The starting design is a 116-residue nanobody set against a DUF7352 domain-containing protein from Caudoviricetes, the tailed phages. Every structure and binding effect described here is predicted by computer, not measured.

Target: MTTKTVVHRVTIPFADETLVQLPGFVRALHAAPARPHIDPTETSIELWYLAIADIDEVMDVRVRVAGTGHPFTFRADHLASFLTNGGQFVWHVFVEYPLEEKLR

Starting nanobody: EVQLQASGGGLVQAGGSLRLSCAASRSSFALVTRGWYRQAPGKQRELVASIFRSASKEYPDSVKGRFAISRDNAENTVYLQMNSLKPEDTAVYYCNTRDMFLEEFWGQGTQVTVSS

In silico complex, binder last:
């Protein structure tokens, strides 16, 4: 199979946890506060991800956000960190992939 | 590292059917694509079926309508159902996969021989 890859972008809420359905999803690449032209209210995040081109199949991807110093119990891979409110707050974005399942 | 084990080959008469299996050592989520290739003596290895995660499938014209790939996530196994077999389907069949970093892994081949 010839694998053609593409980077897609989606806007998601700036929230502790977001479940998003992403077509052709391979893995997440980056996240950042939404650019002002996308969302001037600073209530959303842009998420970029690697995908296989022209695949309509979606995957549920769980995105989690935590502030510096705030404890959390989830297991997820760090994706990006960014500043808000003029640099007063630092946020860390994680993507939760399904764990490797034992035989089921 | 991903380990793949292909099985289910054998001798079958033309017009017959055969089902190949490919078990993987990693979960279905970690393996973004699964595929089957074949190589006849003196020929290049060619794709015969591929599946993206669980649903999106691709076949070359030479097998379209006769071969079907499917995936069993509970057993981390993909299958190739081969119907209406022809002598020209005779080859060693290999399964492969790509992980989330698009690294490719191959199984050992299983011989399929179709007699007239």
């Amino acid at each position: 199979m010839t694998t053609k890859t593409v980077v897609h972008r989606v806007t998601i809420p700036f929230a502790d946890e977001t479940l998003v359905q992403l077509p052709g999803f391979v893995r997440a690449l980056h996240a950042a506060p939404a650019r002002p032209h996308i969302d001037p209210t600073e209530t959303s995040i842009e998420l970029w991800y690697l995908a296989i081109a022209d695949i309509d199949e979606v995957m549920d991807v769980r995105v989690r956000v935590a502030g510096t110093g705030h404890p959390f119990t989830f297991r997820a891979d760090h994706l990006a960190s960014f500043l808000t409110n003029g640099g007063q707050f630092v946020w860390h974005v994680f993507v939760e992939y399904p764990l490797e399942e034992k035989l089921r | 590292e991903v380990q793949l084990q292909a099985s289910g080959g054998g001798l079958v008469q033309a017009g017959g059917s055969l089902r190949l299996s490919c078990a993987a050592s990693r979960s279905s989520f970690a393996l973004v694509t699964r595929g089957w290739y074949r190589q006849a003596p003196g020929k290049q290895r060619e794709l015969v079926a591929s599946i993206f995660r669980s649903a999106s499938k691709e076949y070359p014209d030479s097998v379209k309508g006769r071969f079907a790939i499917s995936r069993d996530n509970a057993e981390n196994t993909v299958y190739l159902q081969m119907n209406s077999l022809k002598p020209e389907d005779t080859a060693v069949y290999y399964c492969n996969t790509r992980d989330m970093f698009l690294e490719e892994f191959w199984g050992q081949g299983t011989q399929v021989t179709v007699s007239s």

Numbering is sequential along each chain, not by an antibody scheme. In CDR1, F29 rests on target M59, Y97 and P98. In CDR2, F52 lies against target G24, I52, I55 and E57, while the backbone of residues 54 to 56 hydrogen-bonds to that same E57. CDR3 meets target R27 through M100 and F101, and framework residues Y37 and L47 meet target M1.

## Mutant 1

What happens with S54E in CDR2 and F101Y in CDR3?

Result: The mutant ranks better, and both swaps are kept. E54 retains the backbone hydrogen bond to target E57 but gives up serine's side-chain bond. Y101 lies against target R27, as phenylalanine did. These contacts do not explain the gain.

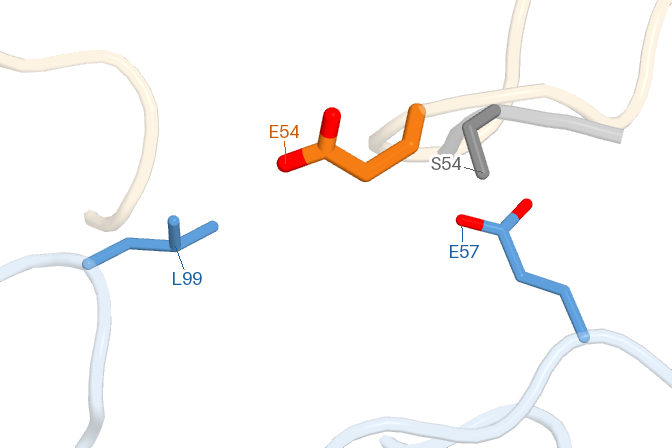
S54E near target E57 and L99, with the old side chain gray, the new one orange and target residues blue. Dashes in these pictures mark polar contacts in a single prediction; the description keeps to bonds found in a majority of the models.

## Mutant 2

How does S56D in CDR2 compare with the best design so far?

Result: Predicted affinity falls, so S56 stays. The aspartate still touches target I55 and bonds to the backbone of target E57, but it replaces a hydroxyl that bonded to the E57 side chain. Two negative charges now sit close together, a likely cost.

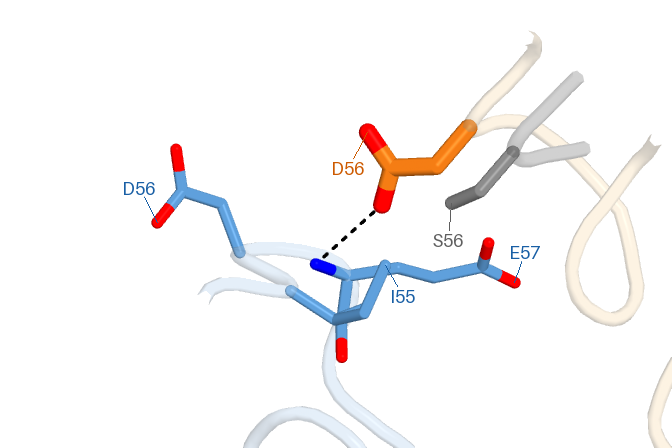
S56D with target I55, D56 and E57.

## Mutant 3

What do F29D, E54N and L102D, one in each CDR, do together?

Result: This mutant ranks far worse and is dropped. It cannot be placed reliably on the target. Binder F29 had touched target M59, Y97, E100 and L103, and binder L102 had touched T5. Putting charges at both nonpolar contacts may be costly, though E54N could also contribute.

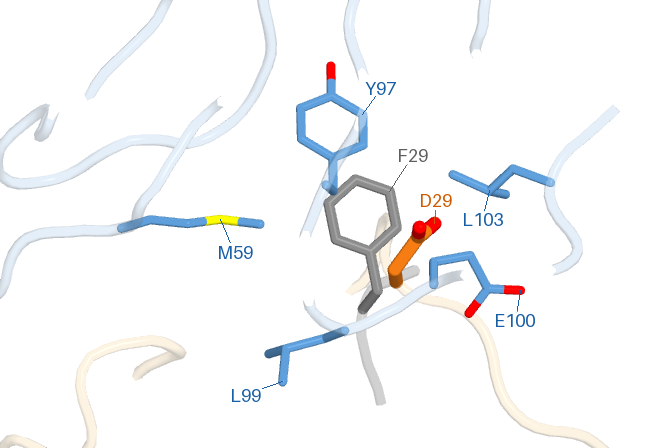
F29D laid onto the earlier design's pose, with target M59, Y97, L99, E100 and L103.

## Mutant 4

What comes of A30F in CDR1 with F52Y and A55K in CDR2?

Result: Predicted affinity rises, and all three swaps carry forward. Y52 keeps the ring's contacts with target G24, I52 and I55, reaches M1 and E57, and adds a hydrogen bond to the F25 backbone. K55 keeps its backbone bond to target E57 and now also leans on it, a plausible place for a positive side chain. Position 30 makes no lasting contact before or after. The CDR2 swaps look useful, but neither is isolated.

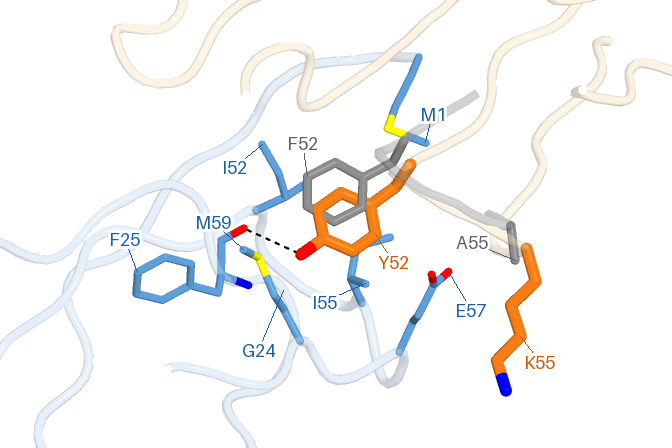
F52Y and A55K with target G24, F25, I52, I55 and E57.

## Mutant 5

What if the rings at 30 and 52 are replaced, through F30S and Y52L?

Result: The ranking is far worse, with no trustworthy binding arrangement, and both rings stay. Binder F30 had no lasting contact, so suspicion falls on Y52L. Leucine has neither the broad face that covered target G24, I52 and I55 nor a hydroxyl for the F25 backbone.

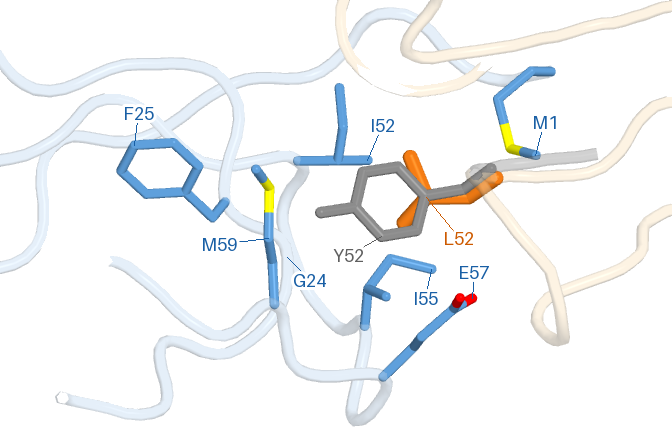
Y52L with target G24, F25, I52 and I55.

## Mutant 6

How does S56D fare now that Y52 and K55 are nearby?

Result: It ranks worse and is set aside. The new aspartate bonds to the backbone of target D56 and E57, but again loses serine's bond to the E57 side chain and brings a like charge close. Elsewhere, binder R98 loses its hydrogen bond to target T3.

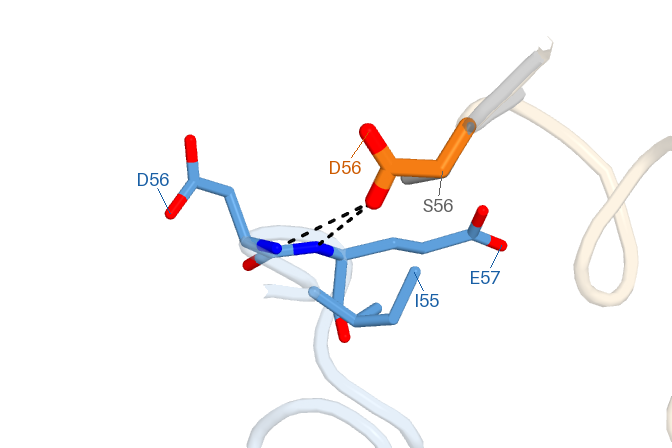
S56D beside target I55, D56 and E57.

## Mutant 7

What is the effect of S56I in CDR2 plus M100Q and L102Y in CDR3?

Result: Predicted affinity falls sharply, the placement becomes uncertain, and nothing is kept. Isoleucine cannot make serine's side-chain bond to target E57. Glutamine is more polar than the methionine that lay against target Y97, and tyrosine is bulkier than the leucine beside target T3 and V26. Any of these could matter.

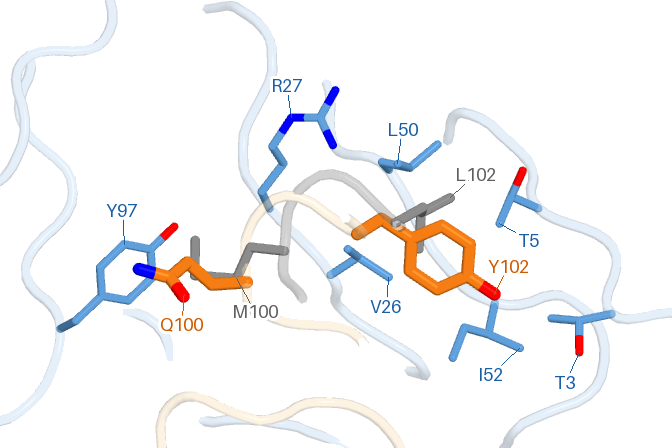
L102Y and M100Q with target T3, T5, V26, R27 and Y97.

## Mutant 8

What does F29P do alone in CDR1?

Result: The ranking is about the same, and F29 remains. Proline gives up the ring's contacts with target M59, Y97 and P98 and touches K102 instead. An aromatic side chain therefore seems dispensable at this position.

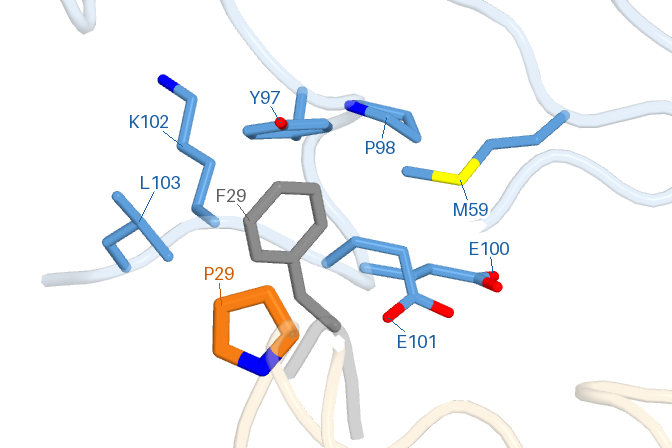
F29P with target M59, Y97, P98 and K102.

## Mutant 9

And L31I, a change of shape in CDR1?

Result: This swap ranks better and joins the best design so far. Leucine had no lasting contact, and isoleucine only grazes target E100. The larger change is next door, where binder F30 now settles on target M59, Y97 and P98, while F29 leaves Y97. Isoleucine branches close to the backbone and may favor a loop shape that presents F30 to this nonpolar patch.

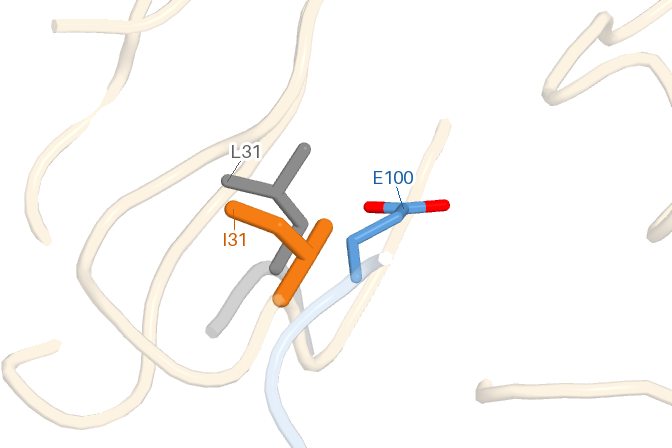
L31I with target E100.

## Mutant 10

How does S56D behave with I31 in place?

Result: Predicted affinity is essentially unchanged, and serine is retained. The aspartate touches target I55 and E57 and bonds to the backbone of target D56. Serine's side-chain bond is lost again, but this time no close pairing of like charges appears, which may explain why the earlier penalty is absent.

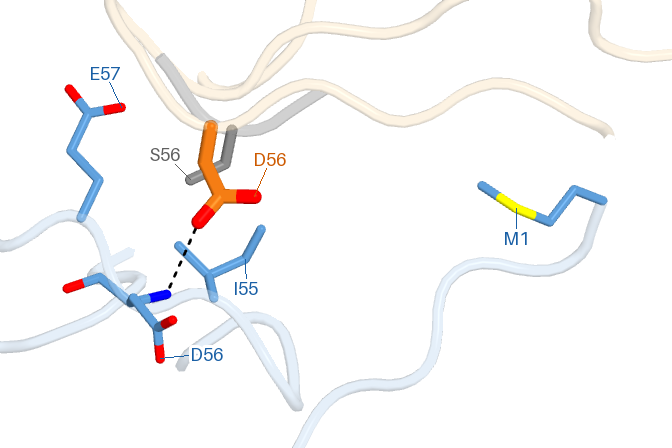
S56D with target M1, I55, D56 and E57.

## Mutant 11

What follows from T33I, K57T and R98I, spread across the three CDRs?

Result: The mutant ranks better and becomes the best design so far. Binder T33 only brushed target M1 and I52, whereas I33 sits firmly against I52, a good nonpolar match. Position 57 stays without lasting contact, and I98 skims target M1 and T3 as arginine did. T33I offers the clearest explanation, though the credit cannot be divided.

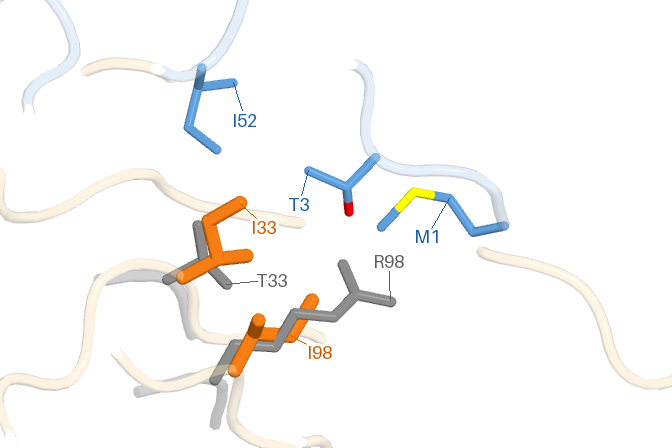
T33I and R98I with target M1, T3 and I52.

## Mutant 12

How do S28V, Y52L and L102W perform together?

Result: They rank far worse and are discarded. Binder L52 still reaches target I52 and I55 but loses G24, E57 and the bond to the F25 backbone. W102 keeps target T5 and trades L50 for V26 and I52, while V28 loses a faint contact with target L99. Both mutants carrying Y52L fare badly, suggesting that the ring matters.

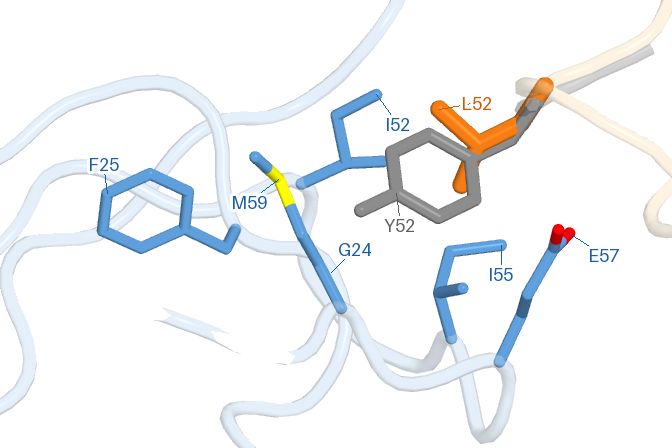
Y52L among target G24, F25, I52, I55 and E57.

## Mutant 13

What about F30L and R34L in CDR1, with K55Y in CDR2?

Result: Predicted affinity falls, and the swaps are not kept. L30 holds on to target M59 but misses Y97 and P98, and binder V32 loses target V26. Y55 makes the same contacts with target E57 as lysine, without the positive charge, and position 34 has no lasting contact either way. Thinner coverage of the nonpolar patch is a plausible cause.

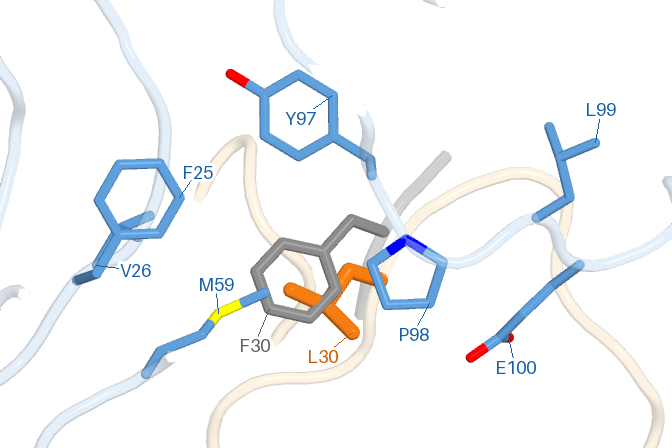
F30L with target V26, M59, Y97 and P98.

## Mutant 14

How does CDR1 respond to R26G, F29K and I33V?

Result: The mutant ranks about level, so the best design so far stands. G26 only grazes target E101, where arginine made fuller contact, and K102. By now binder F29 has no lasting contact, and lysine there just brushes target E100. V33 still meets target I52, so a smaller branched side chain appears to serve.

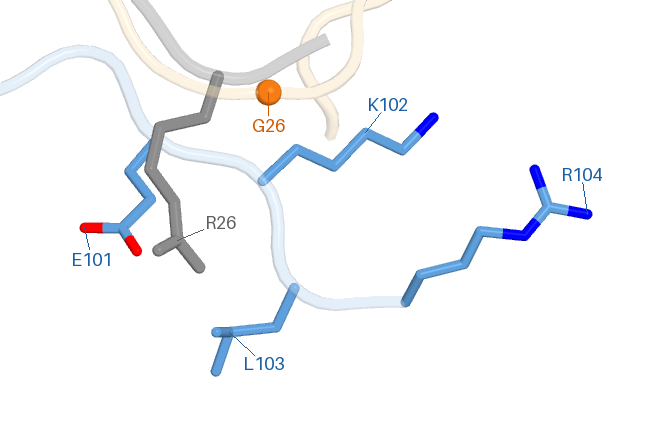
R26G with target E101, K102, L103 and R104.

## Mutant 15

What happens when F29M, Y52F and Y101A are combined?

Result: A large fall in predicted affinity rules this mutant out. F52 keeps the ring's contacts but loses the bond to the target F25 backbone, and A101 scarcely reaches target R27. M29 lightly touches target P98, L99 and E100, while binder F30 loses M59 and Y97. Several parts of the interface weaken at once, so the missing hydroxyl at 52 cannot take the blame alone.

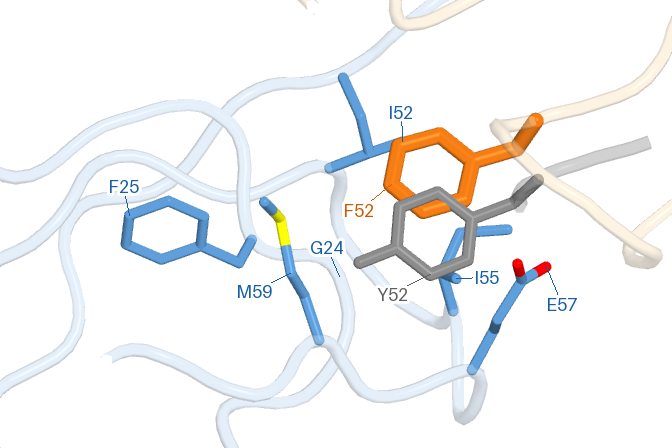
Y52F with target G24, F25, I52, I55 and E57.

## Mutant 16

Where do F30R, S56F and I98L leave the design?

Result: It ranks worse, and none is adopted. R30 abandons target M59, Y97 and P98 and only grazes D77, suggesting that a charged side chain suits that patch poorly. F56 keeps target I55 and the backbone bond to E57 but lacks serine's side-chain bond. L98, like isoleucine, makes only faint contact.

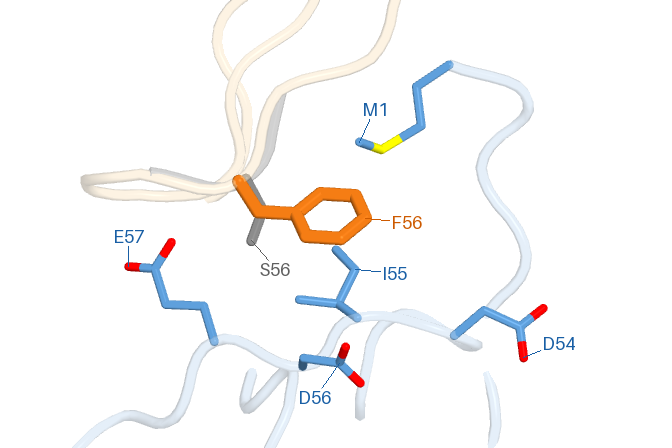
S56F with target I55, D56 and E57.

## What the target favors

The best design overall is mutant 11, carrying A30F, L31I, T33I, F52Y, S54E, A55K, K57T, R98I and F101Y. It ranks far better than the start, and its interface is predicted with confidence.

Final nanobody: EVQLQASGGGLVQAGGSLRLSCAASRSSFFIVIRGWYRQAPGKQRELVASIYREKSTEYPDSVKGRFAISRDNAENTVYLQMNSLKPEDTAVYYCNTIDMYLEEFWGQGTQVTVSS

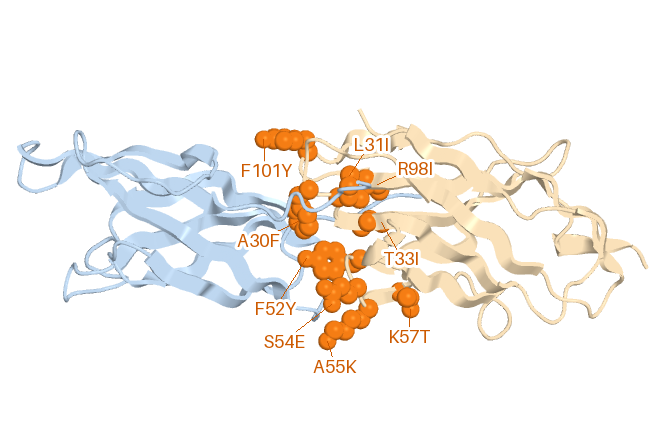
The final complex, with the target pale blue, the binder pale orange and side chains that differ from the start as orange spheres.

In CDR2, the predictions favor tyrosine at binder position 52, covering target G24, I52 and I55 and bonding to the F25 backbone. Binder residues 54 to 56 hold target E57 through their backbone, with a small hydroxyl side chain preferred at 56. Acidic E54 is accommodated despite lying near that glutamate, but aspartate at 56 at best ties.

In CDR1, they favor phenylalanine at 30 on target M59, Y97 and P98, apparently positioned by binder I31, and a branched nonpolar residue at 33 against target I52. Position 29 is more permissive. In CDR3, the favored design keeps a ring at 101 on target R27, flanked by nonpolar M100 and L102.

The predictions argue against leucine at 52, smaller or charged replacements at 30, acidic or bulky ones at 56, and stripping the ring from 101. Apart from S56D, these warnings rest on combined swaps and are less certain.